# Fitting a minibinder to a fungal CoA-binding domain

The site on this CoA-binding domain-containing protein from Mucoromycota posed a mixed chemical problem. Its glycine- and proline-rich loops presented polar backbone beside nonpolar surface, while the flanking helices mingled charged and hydrophobic side chains. A binder had to cover that patchwork and compensate for any polar groups it shielded from water.

Target sequence: MKTRARTANLIKEFFSSSHYAVVGASNNPTKYGNKVLKWYISNNRPVTPINPNERLIEGLECVPNLSSLISNLNHADVSVSVITPPKITKTILEEAKKLGIKKVWLQPGAEDTECQDFANQAGIDLLSGGPCVLVDGPRL

The starting minibinder, 92 residues long: GNIPYDPDLFMGYMLRAFSRLHYELPDDPEAYKLLKEFHNYVFPAGDYGYSDEELREFIRKNKDKIRDVFKKLFPDEEEAHEILEAAFDYYQ

Structure prediction before any mutation:
């Protein structure tokens, strides 16, 4: 049983990036996607909300997808939190694979077995299955 | 005791439950699956939602199992149990 050590290593690697993204970010303060975005802001982590339907969330400019985010970034230096329904999450993981983004955290409720299987085969360093950035994320 | 339903407090306990399932009960995938489904009815990701009827039926069918999971995860935390019961009452 190495779940605790493996998860700790994945969290450490996840927070080694210079840039963060929240897919499923929301302007609605009751939504999980808003709370996760605010966590990055309050912990002084540079973060971009990914939302195709909004220009600004929490005063931050949105981009519509991951490829727009990393057009001028090193894909290896980006870590992505995902708060979307599992069908949408699967498309996000497909985009991450295509772009070479390997550090992805699926928040509780965002994954299913298909997402897990895809990420494993794609070589994505996936955090999923219970850990949540609001609970398990390091504080500054 | 009885406390008013506070969705933010409840979300906080649900998120802690997921973390504790991961670290303390990693070989109980049915408990994780149960709480994940409950969470998705109450706090759907994005703008996707379920009908009030679907949530009520889920709670009616599963409340005893959810209580058992909370007893395992929060054995000495009365507030966790109180907010869970408040959520059940609110969504009935």
């Amino acid at each position: 049983m190495k779940t605790r050590a493996r998860t700790a290593n994945l969290i450490k690697e996840f927070f080694s990036s210079s840039h963060y993204a929240v897919v499923g970010a929301s302007n609605n303060p009751t939504k999980y996607g808003n709370k996760v975005l605010k966590w990055y802001i309050s912990n002084n982590r540079p973060v971009t909300p990914i939302n195709p339907n909004e220009r600004l969330i929490e005063g931050l400019e949105c981009v519509p997808n991951l490829s727009s985010l990393i057009s001028n970034l090193n894909h290896a230096d980006v870590s992505v939190s995902v708060i979307t329904p599992p069908k949408i999450t699967k498309t996000i993981l497909e985009e991450a694979k295509k772009l070479g983004i390997k550090k992805v955290w699926l928040q509780p409720g965002a994954e299913d077995t298909e997402c897990q299987d895809f990420a494993n085969q794609a070589g994505i360093d996936l955090l999923s299955g219970g850990p949540c950035v609001l609970v398990d994320g390091p504080r500054l | 005791g009885n406390i008013p339903y506070d969705p933010d407090l409840f979300m906080g306990y649900m998120l802690r439950a997921f973390s504790r399932l991961h670290y303390e009960l990693p070989d109980d995938p049915e408990a994780y699956k149960l709480l994940k489904e409950f969470h998705n009815y109450v706090f759907p990701a994005g703008d996707y939602g379920y009908s009030d009827e679907e949530l009520r039926e889920f709670i009616r069918k599963n409340k005893d199992k959810i209580r058992d999971v909370f007893k395992k995860l929060f054995p000495d935390e009365e507030e966790a149990h109180e907010i869970l019961e408040a959520a059940f009452d609110y969504y009935q």

All structures and binding effects described here were computed, and none was measured. Each round made substitutions in the template, meaning the best design up to that point.

## Round 1: S19→N + Y32→L

Binder S19, on helix 1, hydrogen-bonded to target D136. Binder Y32, on helix 2, hydrogen-bonded to target E111 and lay against G129 and G130. The double substitution came out far behind in the prediction. No reliable binding pose emerged, and the effects of the two changes could not be separated.

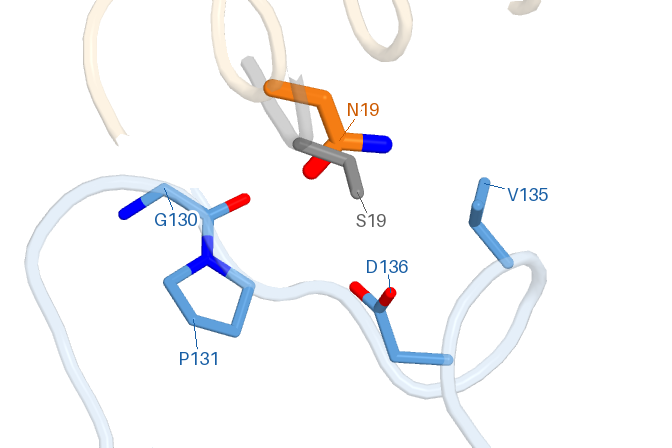
S19→N near target G130, P131, V135 and D136, with the old side chain gray, the new one orange and target residues blue. Each close-up shows one of several predicted models, with close polar atoms joined by dashes; a bond that most other predictions lack is treated as absent in the text.

## Round 2: D8→T

Binder D8, on helix 1, formed a salt bridge with target K35. With threonine there, computed binding went down sharply, and the binder could not be placed with confidence. A neutral side chain cannot keep that charge pair, which probably helped position the helix.

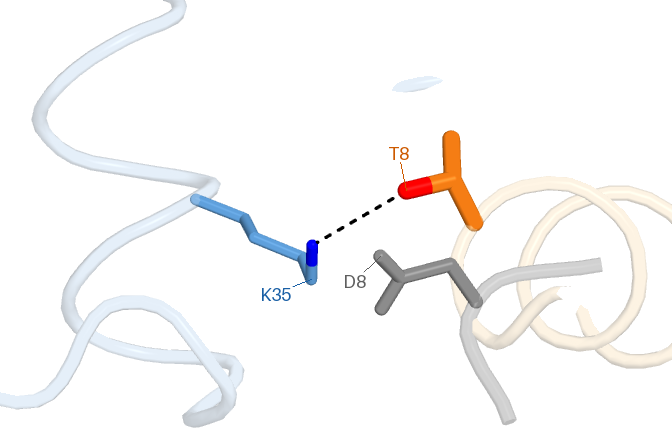
D8→T beside target K35.

## Round 3: D8→S + L15→F

Binder D8 paired with target K35, while binder L15 nestled against target Y32, C132 and L134. This variant ranked far worse and had no dependable pose. Losing the salt bridge may have been enough, so the result said little about phenylalanine at position 15.

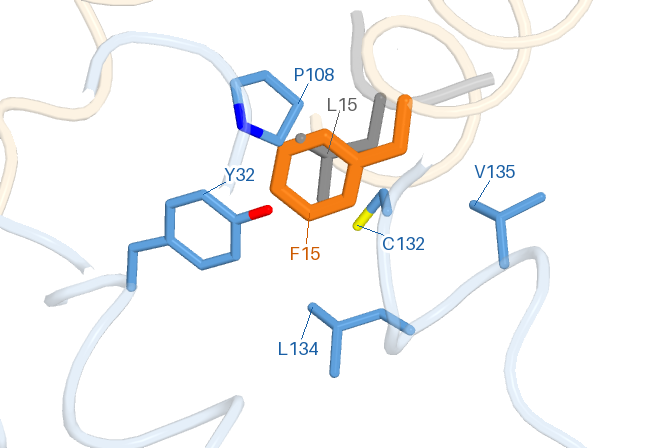
L15→F among target Y32, P108, C132, L134 and V135.

## Round 4: K36→S

From helix 2, binder K36 hydrogen-bonded to the backbone of target E111. Serine came out ahead in the prediction and entered the template.

S36 bonded to the backbone of target G109 instead, suggesting that a short side chain fitted this loop more comfortably. Elsewhere, binder Y23 gained a hydrogen bond to target D136, and binder D47 one to target N53. Binder S19 lost its bond to target D136, and binder R16 and H22 lost their packing against target V135 and T7, respectively.

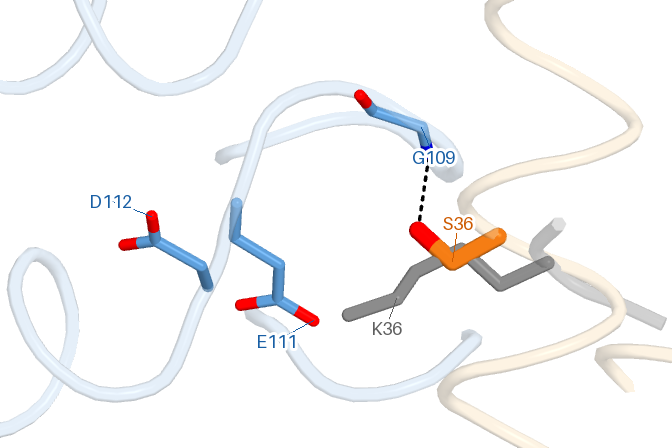
K36→S alongside target G109, E111 and D112.

## Round 5: F18→H

Binder F18, on helix 1, rested on target P108 and G130. The histidine variant was expected to be a much weaker binder. H18 touched the same residues, and binder H39 also reached target P108, so the contacts did not explain the drop. Perhaps a polar ring was costly to bury against proline and glycine.

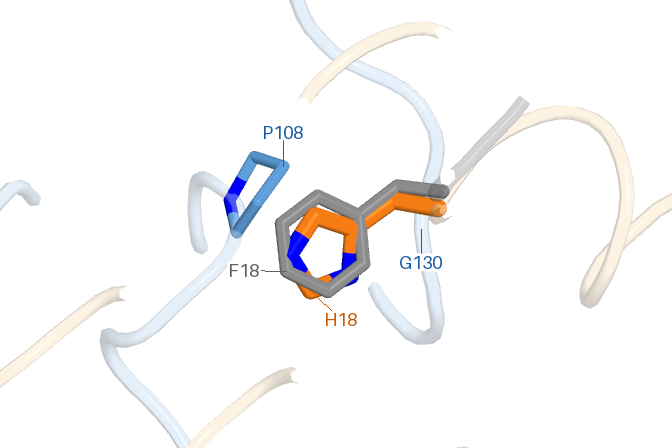
F18→H with target P108 and G130.

## Round 6: L25→N

Binder L25 sat in a loop and had no lasting contact with the target. Asparagine ranked worse. It found no partner either, but the binder adopted a different pose, so the leucine may have mattered indirectly by supporting the binder's own shape.

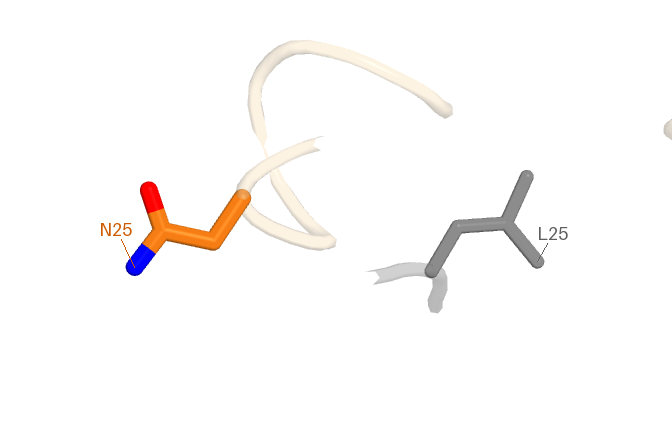
L25→N, with the old binder overlaid on the new pose and no target residue near enough to draw.

## Round 7: Y32→Q

Binder Y32 now lay against target E111 and G129, still hydrogen-bonding to E111. Computed binding went down steeply with glutamine. Q32 made no persistent target contact, suggesting that a flexible polar side chain could not stand in for the broad ring.

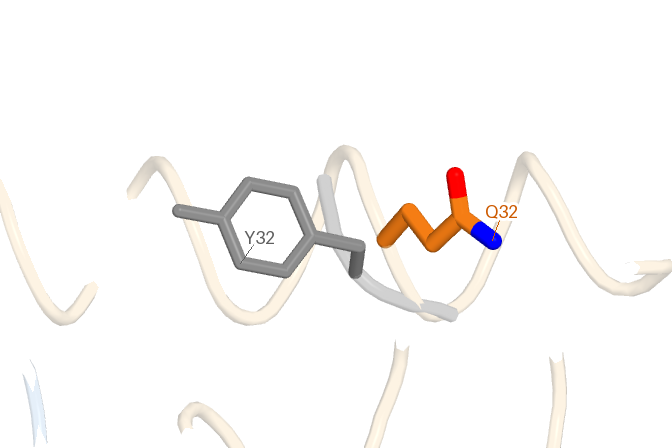
Binder Y32→Q, with the old binder superposed on the new pose and no target residue within drawing range.

## Round 8: M11→F + Y32→F

Binder M11, on helix 1, leaned on target Y32 and K35, while the binder's own Y32 contacted target E111 and G129. The pair came out far ahead in the prediction, and both substitutions were carried forward.

Each phenylalanine kept its predecessor's packing partners, and binder L15 added target V135. Hydrogen bonds were lost from binder position 32 to target E111, from binder S36 to target G109, and from binder D47 to target N53. Better nonpolar packing probably outweighed those losses, although neither substitution could be credited alone.

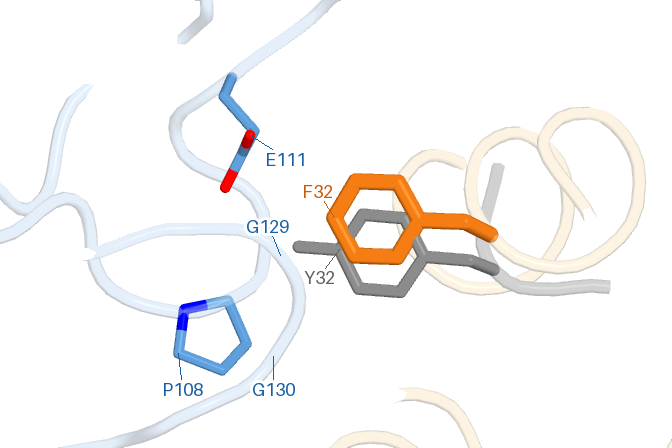
Binder Y32→F near target P108, E111, G129 and G130.

## Round 9: Y23→N + D27→R

Binder Y23, on helix 1, spanned target R4, T7 and D136 and hydrogen-bonded to D136. Binder D27, in the following loop, had no regular target partner. Together the substitutions ranked much worse. N23 only grazed target R4, and R27 engaged nothing consistently. Loss of the tyrosine was the likelier cause, though the charge reversal may have contributed.

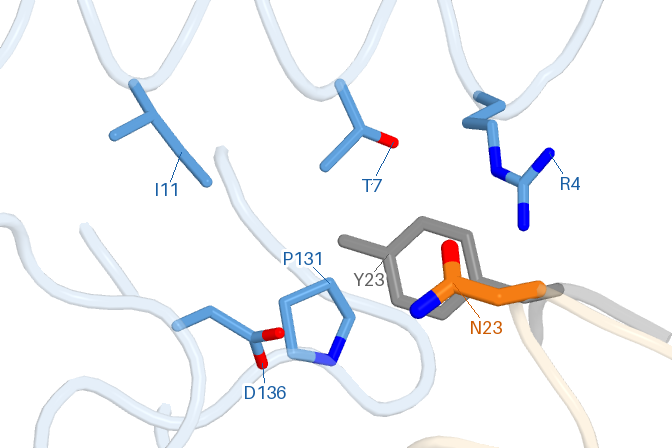
Y23→N with target R4, T7, I11, P131 and D136.

## Round 10: Y48→R

Binder Y48, on helix 2, covered target P85 and I88. Arginine left the design far behind in the prediction. The pose changed, and R48 hydrogen-bonded through its backbone to target K31. A charged side chain was presumably a poor match for the hydrophobic patch the ring had occupied.

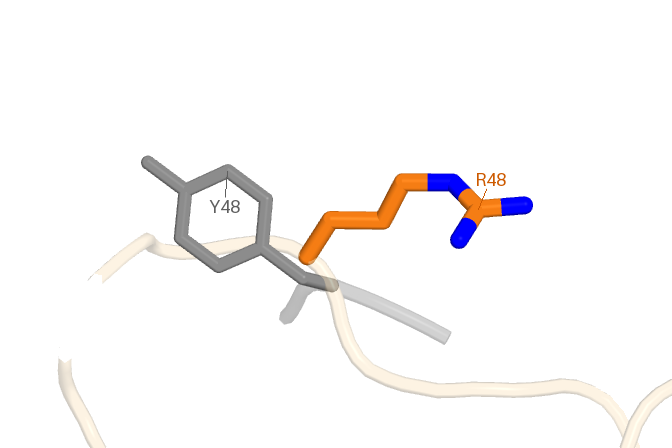
Y48→R, with the old binder laid over the new pose and no target residue close enough to show.

## Round 11: H22→W

Binder H22, on helix 1, hydrogen-bonded to target T7 and the G129 backbone while touching G129 and P131. Tryptophan was expected to give a far weaker binder.

W22 lay against target K2, G129, G130 and P131. Target K2 also gained hydrogen bonds to the backbones of binder L21 and W22, and a salt bridge with binder D27. These additions apparently could not replace the hydrogen bonds made by the compact histidine.

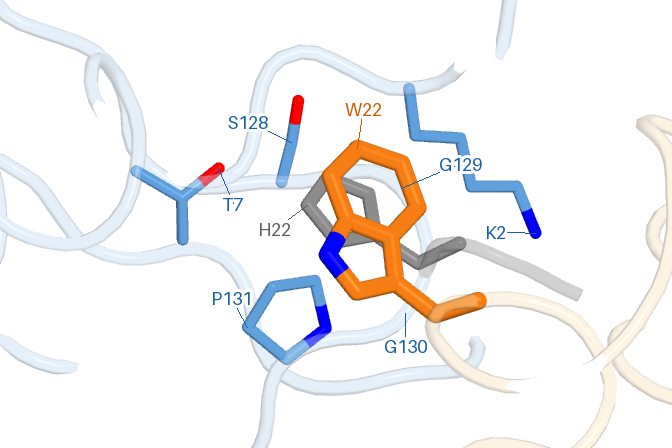
H22→W amid target K2, T7 and the loop from S128 to P131.

## Round 12: D27→Y + S36→N

Binder D27 had no stable target contact, and binder S36 only brushed target G109. Computed binding went down. N36 nevertheless pressed against target G109 and bonded to the backbones of G109 and E111, while Y27 stayed unengaged. The contacts did not account for the decline, and either substitution could have caused it.

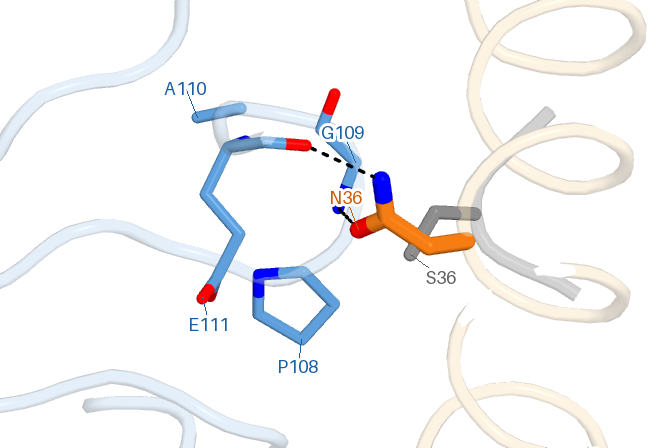
S36→N beside target P108, G109, A110 and E111.

## Round 13: F32→H

Binder F32 sat against target E111 and G129. The histidine variant ranked far worse, with no trustworthy pose. Taken with the leucine and glutamine variants, this suggested a preference for the largely nonpolar six-membered ring shared by phenylalanine and tyrosine.

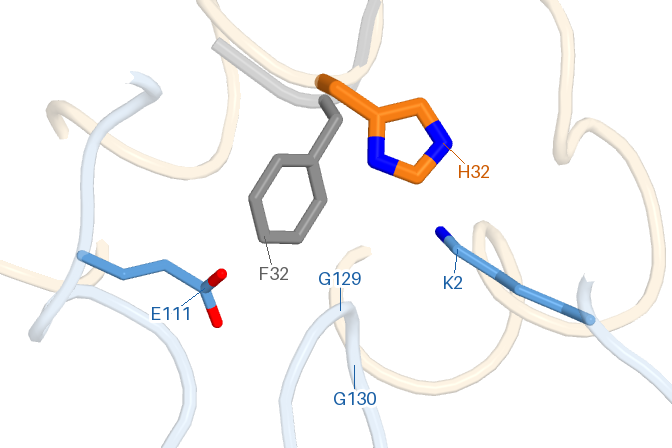
F32→H, with the variant placed on the earlier design's pose near target K2, E111, G129 and G130.

## Round 14: P44→I

Binder P44, within helix 2, hydrogen-bonded through its backbone to target K31. With isoleucine, computed binding went up, and the variant became the template.

I44 reached target Y32, I83, T84, P85 and G109, probably filling space that proline had left open. Binder S36 regained its bond to target G109, and binder H39 and N40 picked up target P108 and P85, respectively. In exchange, binder N40 lost its bond to target G109, and packing lapsed between binder H22 and target G129 and between binder A45 and target T84.

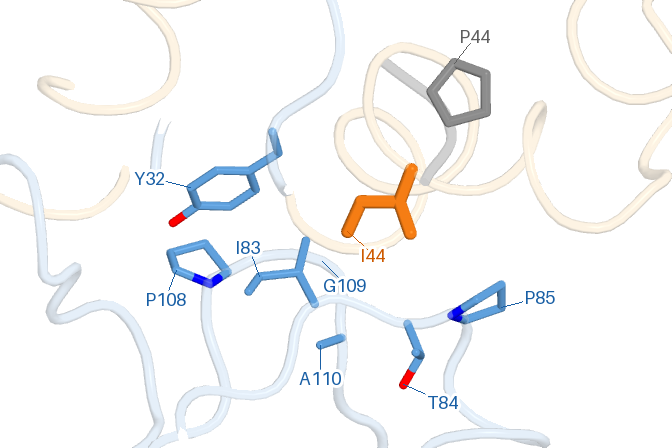
P44→I among target Y32, I83, T84, P85 and G109.

## Round 15: F11→Y + D47→G

Binder F11 contacted target Y32, K35 and L134, and binder D47 hydrogen-bonded to target S26. This combination came out behind in the prediction. Y11 kept the same partners, but G47 had none, and the bonds from binder S36 to target G109 and binder V42 to target K31 disappeared. Glycine may have loosened helix 2, though a cost from the new hydroxyl could not be excluded.

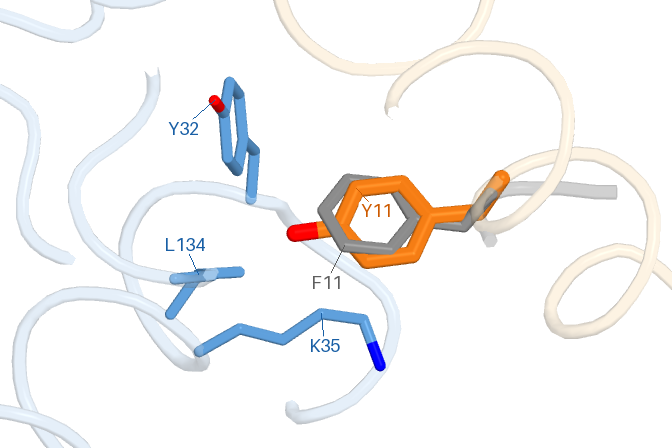
F11→Y next to target Y32, K35 and L134.

## Round 16: L15→R + Y23→L

Binder L15 sat among target C132, L134 and V135, while binder Y23 engaged target R4, T7 and D136. The variant was expected to be a weaker binder.

R15 hydrogen-bonded to target Y32 and touched C132 and V135, but not L134. L23 kept only target R4, and binder P26 newly reached target M1. Placing a charge on a hydrophobic patch and losing the tyrosine's hydrogen bond were both plausible costs.

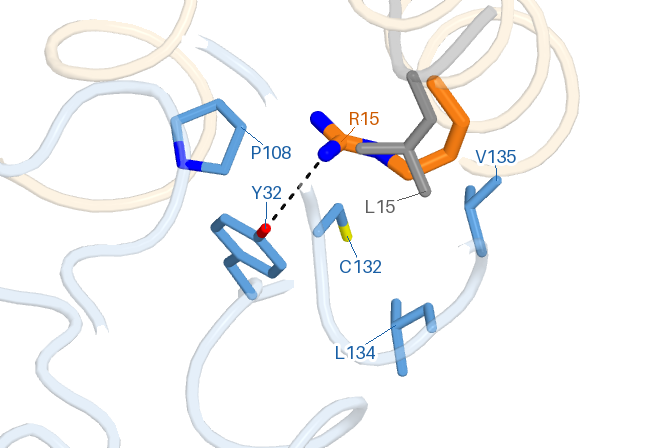
L15→R with target Y32, P108, C132, L134 and V135.

## What this target wants from a binder

The best design came from round 14. It carried M11→F + Y32→F + K36→S + P44→I, ranked far better than the start, and had a confidently predicted interface.

Final sequence: GNIPYDPDLFFGYMLRAFSRLHYELPDDPEAFKLLSEFHNYVFIAGDYGYSDEELREFIRKNKDKIRDVFKKLFPDEEEAHEILEAAFDYYQ

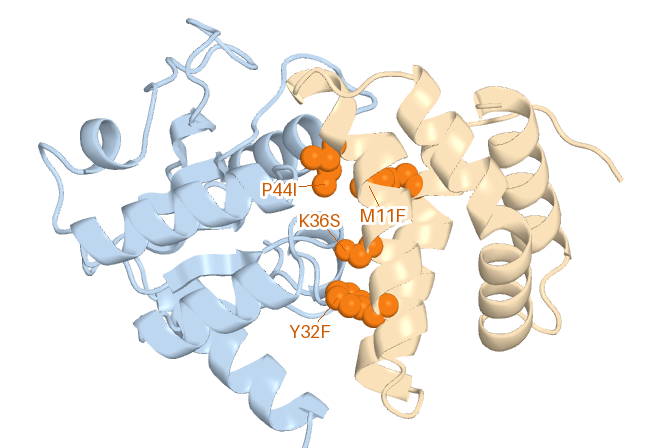
The whole final complex, with the target pale blue, the binder pale orange and side chains that differ from the start as orange spheres.

The predictions favored hydrophobic side chains along both binder helices. On helix 1, F11 and L15 covered the surface around target L134, and binder F18 met target P108 and G130. On helix 2, F32 laid a ring against target E111 and G129, while the binder's branched I44 and aromatic Y48 gathered around target P85.

They also favored a few well-placed polar groups on the binder: an acid at 8 for target K35, histidine at 22 for target T7 and G129, and a small serine at 36 beside target G109. Tyrosine at 23 appeared to suit target D136, although binder positions 11, 15 and 23 were only changed alongside others.

The predictions argued against polar replacements at binder positions 18, 32 and 48, loss of the charge at 8, tryptophan at 22, and asparagine in place of the loop leucine at 25. Extra contacts alone did not guarantee better computed binding.